Student: An arginine stands out on one of the helices of this site, which also includes a cluster of hydrophobic residues and some acidic loops. The target is a polyketide cyclase/dehydrase from Alphaproteobacteria, and the binder is a nanobody.

Target sequence: MSEQRGADYAVIEIRGDVDRPVGEVWPIVGGFFDLDKWLGVPCVAQSGDGGIGSIRLVGDAIIEPMIGATQYSYTYAQTEGPMAPFFYHGTVACEGRGEARATIVYTLVYDQSSMDAQKRASERTRIEARFGGAIEAMKRAVLA

Starting nanobody: EVQLVESGGGLVQAGGSLRLSCVASGITFGLYYMAWYRQPPGNERDWVATIYDDKTKYADSVKGRFTVSRDNAKNTLYLQMNSLEPEDTATYYCWDWDHRIWGQGTLVTVSS

In silico complex, binder last:
Amino acid sequence: MSEQRGADYAVIEIRGDVDRPVGEVWPIVGGFFDLDKWLGVPCVAQSGDGGIGSIRLVGDAIIEPMIGATQYSYTYAQTEGPMAPFFYHGTVACEGRGEARATIVYTLVYDQSSMDAQKRASERTRIEARFGGAIEAMKRAVLA
Amino acid sequence: EVQLVESGGGLVQAGGSLRLSCVASGITFGLYYMAWYRQPPGNERDWVATIYDDKTKYADSVKGRFTVSRDNAKNTLYLQMNSLEPEDTATYYCWDWDHRIWGQGTLVTVSS
């Protein structure tokens, strides 16, 4: 696009509560290269050890670098894949709910300014279904 | 619920062609990101081709011989396989990223 109006970012947040403390949850769900456990397709290290700057190859076609991390979160971008043109980034996080409980939070952010209303709605539905399924798989793994 | 069903597999001589189909049912939103994988007998599942938006990607071993396409009005993914060789023998599976589901597979056997 030769000109882009002010960005209109979609922010989609999907939450899954678990009756386990964050310190028990994060080691199970927070591995950058463990995405195959939630999606059922290959996820392999293209480079790095899983920290900031690591790159994962997802489904043999999507390239995602990790661009930030905290104790209980990581954020990745997509440099090749269907969302790469939309400045997409995702964050997996685990938030404490007192000492004994936690919430797994998956946040998806992308620029939807080039999409009409129908496309915006269909993308939200698609993304909620995909990452809602991932959150449910993560919850099952924590409680297993 | 959501199902993917592959078809079009069979026995074919080397140099021949087959067209596989993968039909989705029970979906509540359109198909967007789909892929073909294959599992040779006794081996791990290998990626074959991916389609999303207007883009396609192929494993090096199938470039120039295989073409992935789709018809979203029919909720159908296709794999056109030309110039087949014995190493293409495998069960072929389709995968839908957004519904996170695999098909049951269709067997392709390429005889020499």

How do the two meet around that arginine?

Tutor: That is the target's R130, and W97 in the binder's CDR3 loop lies against it. Next door, the binder's D98 forms a salt bridge with the target's R126, while CDR2 and the framework face the target around P42, D60 and P82. All structures and binding effects here are predicted by a model, so none is an experimental result. Numbering is sequential along each chain and follows no antibody scheme. Each trial makes a substitution in the template, meaning the best design so far.

Student: What does F29D do in CDR1, where the phenylalanine rests on the target's T125, R126 and A129?

Tutor: Predicted affinity falls. D29 finds no lasting contact, and the binder's W97 also loses the target's L39 and R130. A short carboxylate probably cannot cover this helix as the ring does, even with an arginine nearby. F29 stays.

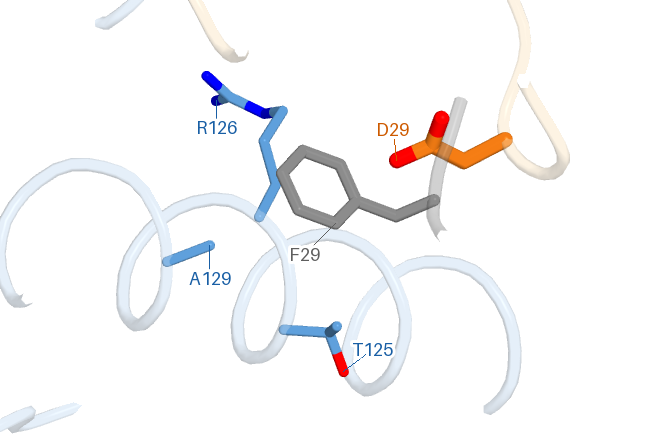
F29D is shown beside target T125, R126 and A129, with the old side chain gray, the new one orange and target residues blue. Dashes in these pictures mark polar contacts in a single prediction; the text follows the consensus of the predictions, so the two can differ.

Student: In CDR2, Y52 lies against the target's G81 and P82. What about Y52E?

Tutor: It is expected to hurt, so Y52 stays. The variant has no reliable binding pose. Glycine and proline offer a surface that plausibly suits a flat ring, and neither has a charge to pair with glutamate.

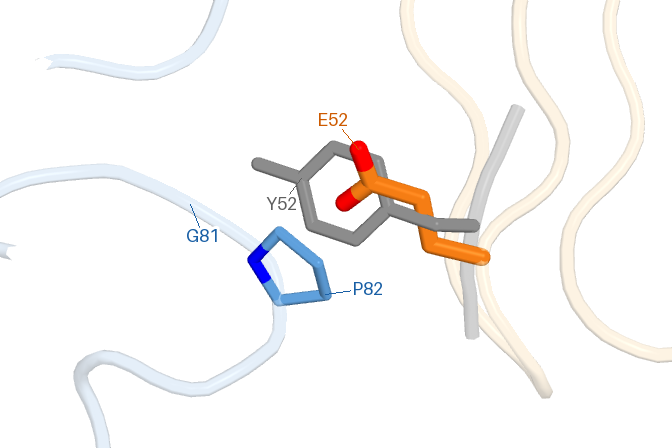
Y52E is shown with target G81 and P82.

Student: The binder's Y33 touches the target's I62 and P82. How does Y33W fare?

Tutor: Predicted affinity holds about level, and the template is unchanged. Tryptophan touches the same two residues, while the binder's W97 loses the target's L39. The extra ring seems to add nothing useful.

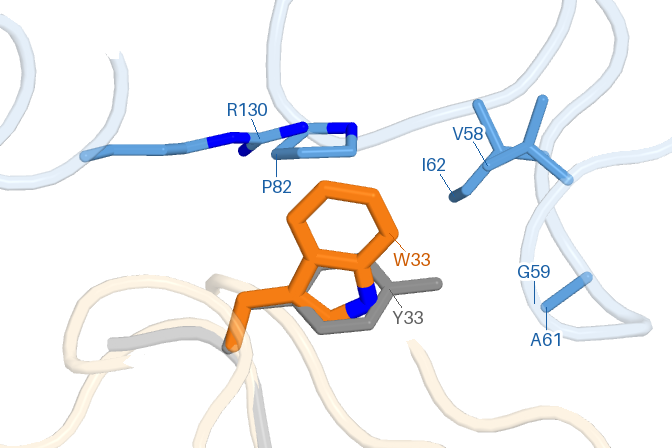
Y33W is shown among target residues including I62, P82 and R130.

Student: And W97Y? That tryptophan contacts the target's L39, V41, V58 and R130.

Tutor: Predicted affinity rises, and Y97 enters the template. It gives up L39, keeps the other three and adds the target's I62. It also hydrogen bonds to R130 through both its backbone and its side chain. The smaller ring may fit better between the hydrophobic residues and the arginine.

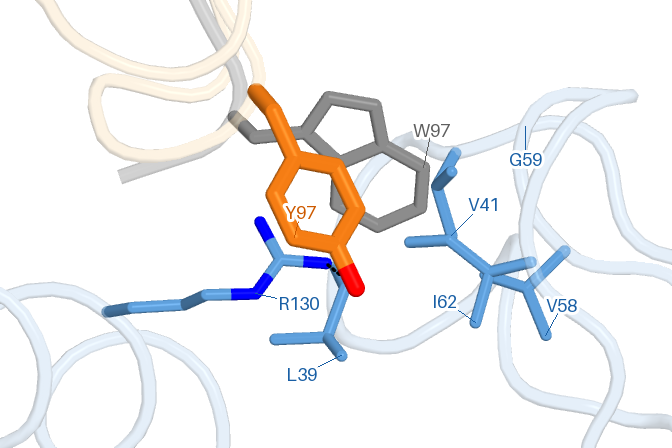
W97Y is shown with target L39, V41, V58, I62 and R130.

Student: In this template, Y33 rests only on the target's P82. What happens with Y33T?

Tutor: This substitution is expected to help, and it is carried forward. T33 only grazes P82, while the binder's W95 gains contact with the target's G40. Removing bulk here perhaps lets the neighboring parts of the interface settle.

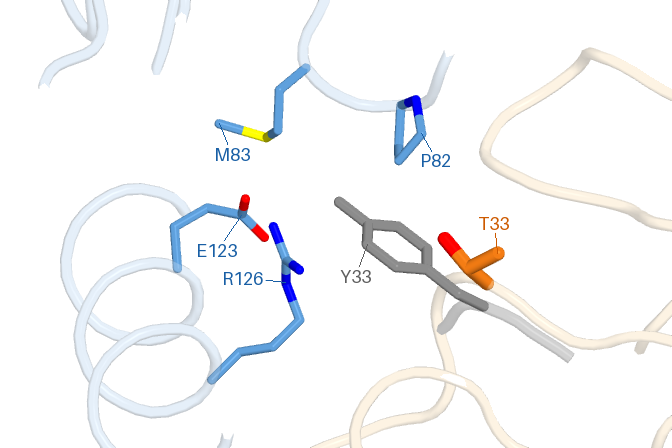
Y33T is shown with target P82, M83, E123 and R126.

Student: The binder's Y52 now hydrogen bonds to the backbone of the target's G81, besides lying on G81 and P82. What does Y52L do?

Tutor: Predicted affinity falls sharply, and Y52 is kept. The variant cannot be placed on the target with confidence. Leucine has neither a flat ring nor a side-chain hydrogen bond donor, which suggests that hydrophobicity alone is insufficient here.

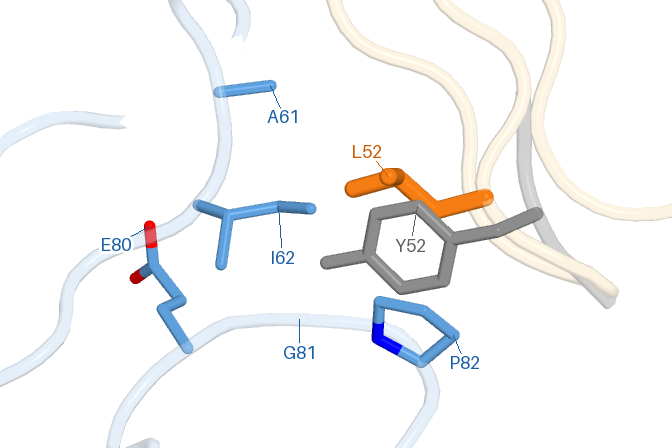
Y52L is shown with target A61, E80, G81 and P82.

Student: In CDR3, R100 leans on the target's L39 and G133. How about R100S?

Tutor: It is expected to make little difference, so it is not adopted. Serine hydrogen bonds to the target's R130 and the backbone of L39, and the binder's W95 trades the target's G40 for P42. The new bonds may only offset the lost packing, since polar groups give up bonds to water to make them.

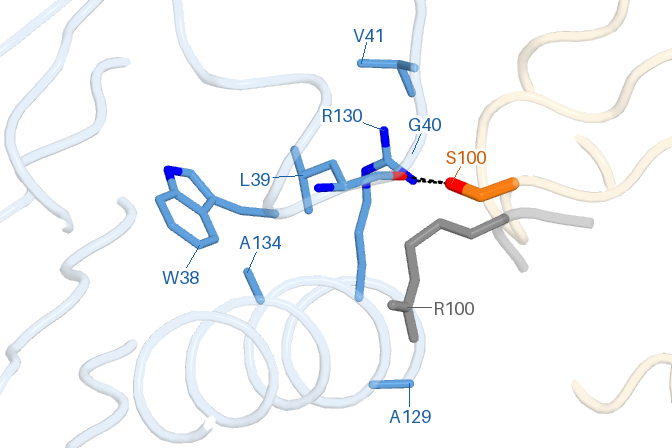
R100S is shown among target residues including L39, G40 and R130.

Student: What does Y52D do to the position that covers the target's G81 and P82?

Tutor: It is expected to hurt badly, and the tyrosine stays. No dependable pose emerges. As with glutamate, the likely trouble is an acid replacing a ring, possibly made worse by the target's nearby E80.

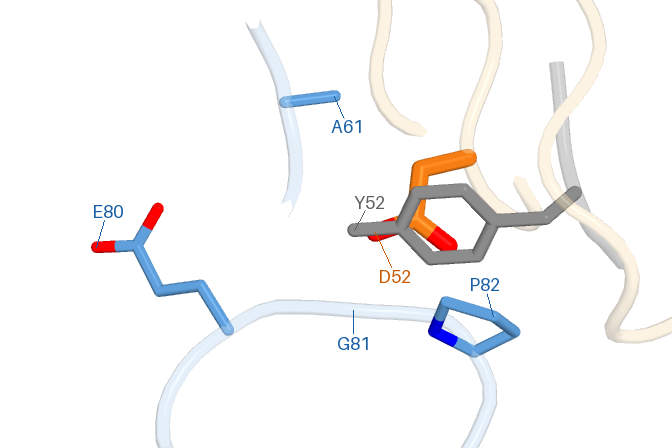
Y52D is shown with target A61, E80, G81 and P82.

Student: The binder's Y97 sits among the target's V41, V58 and I62 and bonds to R130. What about Y97K?

Tutor: Predicted affinity falls steeply, so Y97 remains. The pose is too uncertain for new contacts to be read. Lysine would presumably lose the ring's packing and bring a positive charge beside R130.

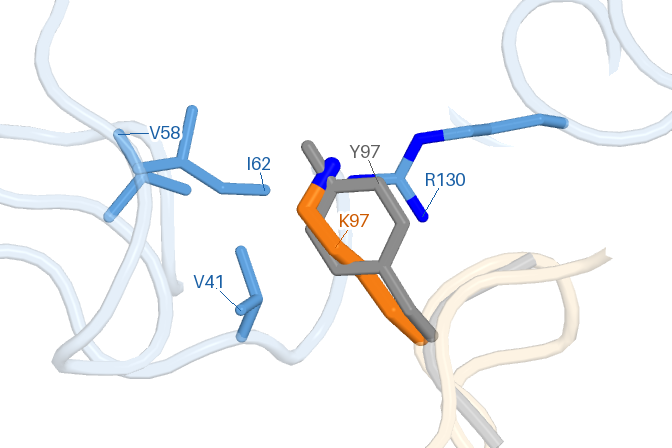
Y97K is laid onto the earlier design's pose, with target V41, V58, I62 and R130.

Student: And Y97F, starting from those same contacts?

Tutor: Predicted affinity is about the same, and the template keeps tyrosine. F97 contacts the target's V41, G59, I62 and R130 without either hydrogen bond. That suggests the fit of the six-membered ring matters more than those bonds.

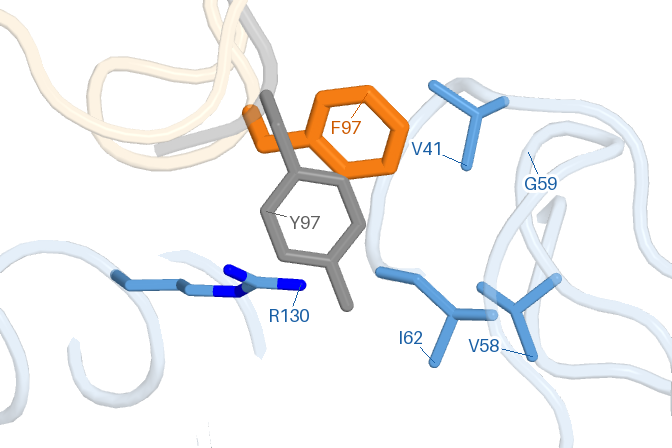
Y97F is shown with target V41, V58, G59, I62 and R130.

Student: What happens when Y52W replaces the tyrosine on the target's G81 and P82?

Tutor: Little change is expected, and Y52 stays. Tryptophan preserves both contacts and the bond to the G81 backbone, and also reaches the target's A61 and E80. Elsewhere the binder's K57 gains packing against E80, and its W95 loses the target's G40. An aromatic ring with a donor appears to serve in either size.

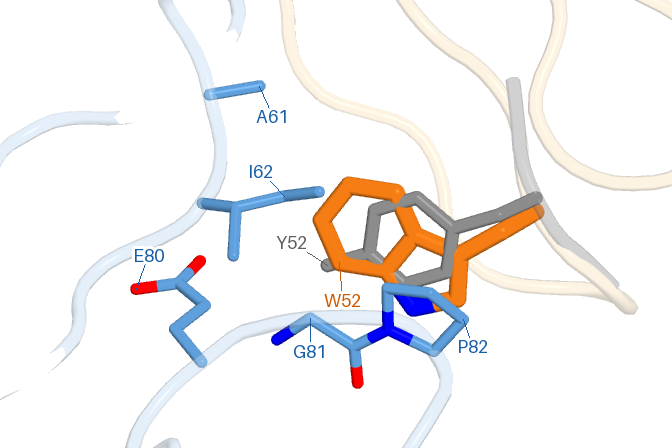
Y52W is shown with target A61, E80, G81 and P82.

Student: T50 in CDR2 touches the target's A61. How does T50R fare?

Tutor: It is expected to hurt a great deal, so T50 is retained. The model finds no convincing way to seat the variant. A long, charged arginine probably cannot be accommodated where threonine meets alanine.

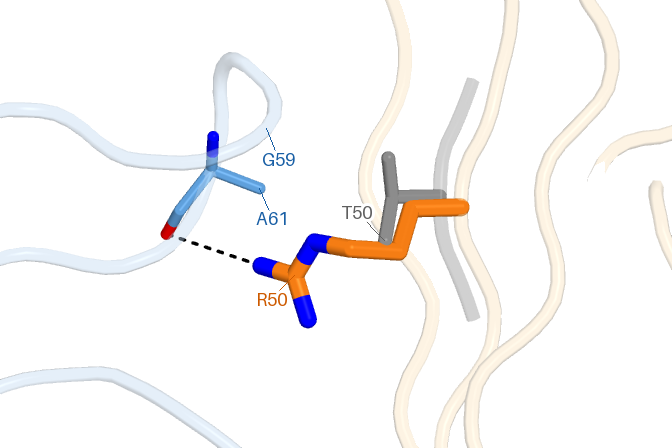
T50R is shown with target G59 and A61.

Student: The binder's T33 just brushes the target's P82. What does T33I do?

Tutor: Predicted affinity falls, and threonine stays. Isoleucine makes fuller contact with P82, so contacts alone do not explain the loss. This position may prefer a smaller or more polar side chain.

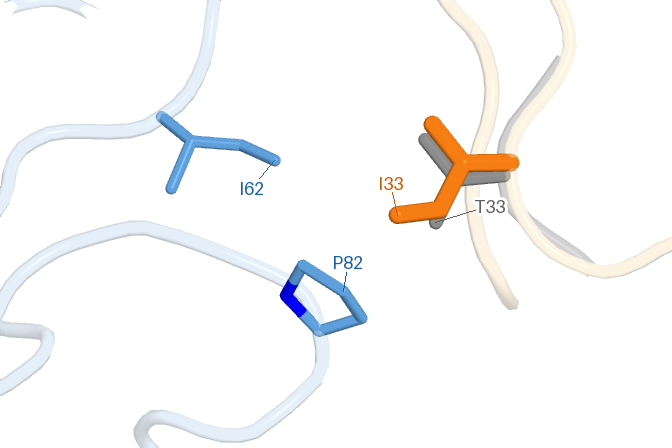
T33I is shown with target I62 and P82.

Student: What about R100L, with the arginine still on the target's L39 and G133?

Tutor: Here predicted affinity rises, and L100 joins the template. Leucine only skims the target's L39, G40, V41 and R130. The binder's W95 gains the target's P42 and G59, while its F29 leaves T125, R126 and A129. Serine also removes the charge and brings no gain, so the benefit may come from a nonpolar side chain letting CDR3 settle differently.

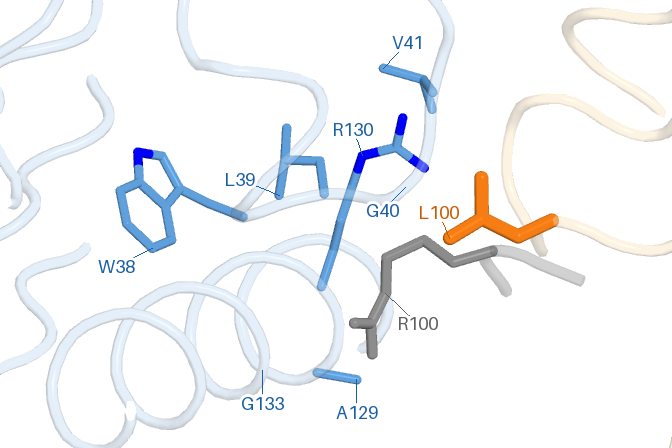
R100L is shown among target residues including L39, G40, V41 and R130.

Student: In this template T33 still has only a light touch on the target's P82. What follows from T33F?

Tutor: There is a large fall in predicted affinity, and T33 is kept. The ring reaches the target's I62 and P82, but the pose shifts. The binder's F29 regains its earlier helix contacts, while its Y37 loses packing on the target's D60 and its W95 loses P42 and G59. Bulk at position 33 seems to lever the binder out of a better arrangement.

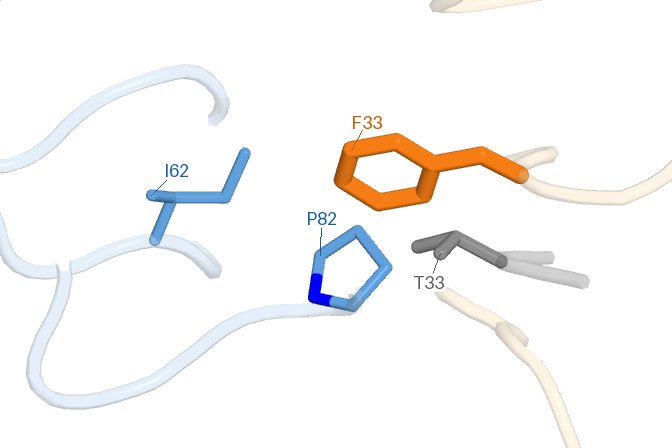
T33F is shown with target I62 and P82.

Student: Y32 in CDR1 grazes the target's K119, S122 and E123. What does Y32I change?

Tutor: Predicted affinity hardly moves, and the template stands. I32 has no persistent target contact, and the binder's W95 loses the target's G59. The tyrosine's glancing contacts apparently contribute little.

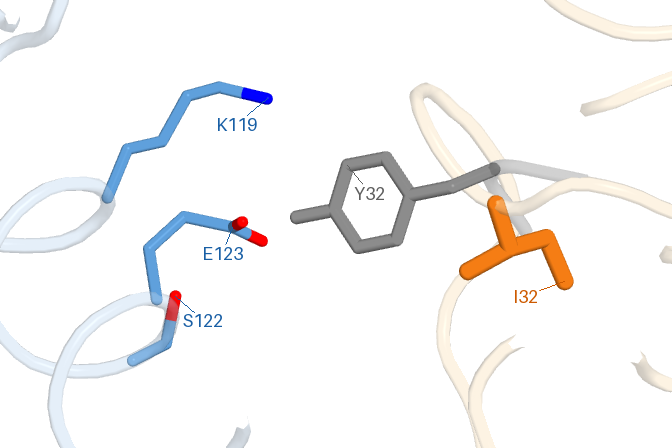
Y32I is shown with target K119, S122 and E123.

Student: The binder's K57 lies on the target's A61, hydrogen bonds to its backbone and forms a salt bridge with E80. How about K57N?

Tutor: That is expected to hurt, so K57 stays. Asparagine still touches A61 but makes neither the hydrogen bond nor the salt bridge. Lysine's reach and charge probably both count, though this trial does not separate them.

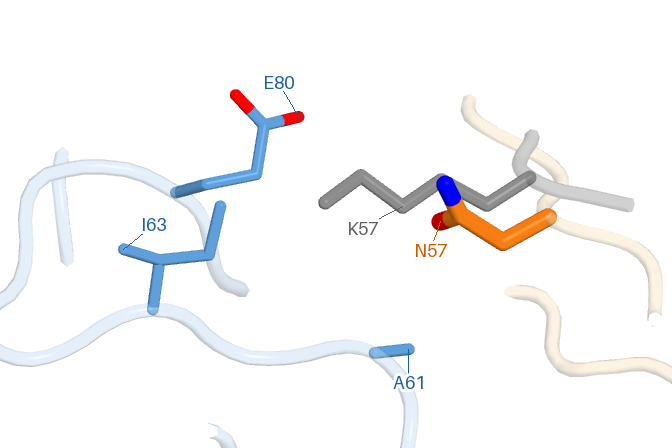
K57N is shown with target A61, I63 and E80.

Student: And T50D, at the threonine against the target's A61?

Tutor: Predicted affinity falls a long way, and T50 remains. No trustworthy pose results. Aspartate might bury a charge without a partner, or be repelled by the target's D60. Together with arginine, it suggests that this spot tolerates neither charge.

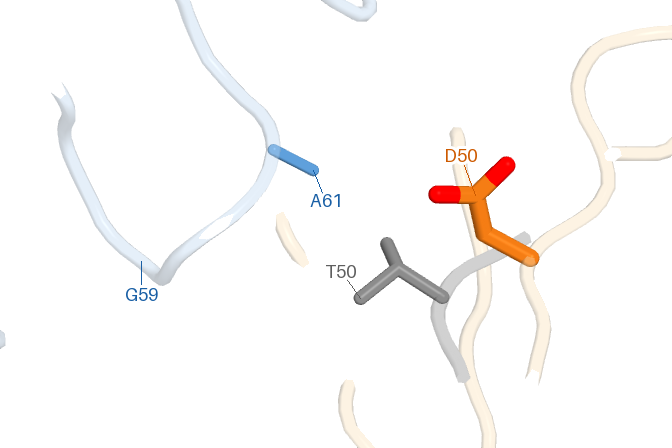
T50D is shown with target G59 and A61.

Student: Which design comes out best overall?

Tutor: It is the template carrying Y33T, W97Y and R100L. Its predicted affinity is far above that of the starting nanobody, and its interface is modelled with confidence.

Final nanobody: EVQLVESGGGLVQAGGSLRLSCVASGITFGLYTMAWYRQPPGNERDWVATIYDDKTKYADSVKGRFTVSRDNAKNTLYLQMNSLEPEDTATYYCWDYDHLIWGQGTLVTVSS

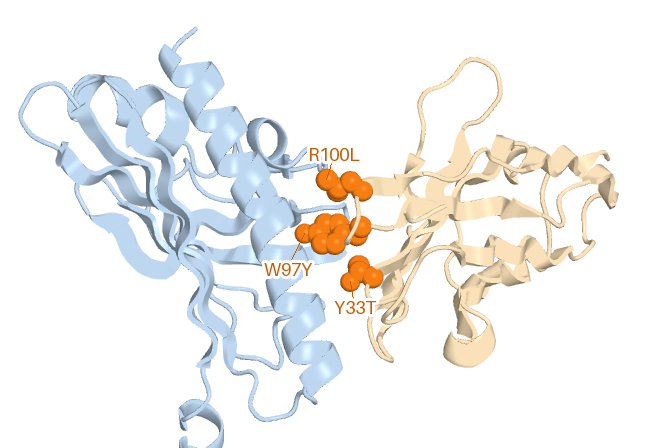
The whole final complex is shown with the target pale blue, the binder pale orange and the side chains that differ from the start as orange spheres.

Student: So what does this target want from a binder?

Tutor: The predictions favor two aromatic anchors. At binder position 97, tyrosine or phenylalanine fits against the target's V41, I62 and R130. At position 52, tyrosine or tryptophan covers the target's G81 and P82 and bonds to the G81 backbone. They also favor a small, neutral threonine at 50 against the target's A61, and lysine at 57 to reach its E80.

Around these, threonine at 33 and leucine at 100 are preferred despite touching only lightly, perhaps because they let their neighbors fit. The binder's Y37 and W47 on the target's D60, its W95 on V41, P42 and G59, and its D98 paired with R126 also form part of the modelled interface, though no trial varies them. The binder's F29 ends up against the target's Q118 and S122.

The predictions argue against acids or leucine at 52, lysine at 97, either charge at 50, aspartate at 29, asparagine at 57 and added bulk at 33. On this target, extra contact does not by itself raise predicted affinity.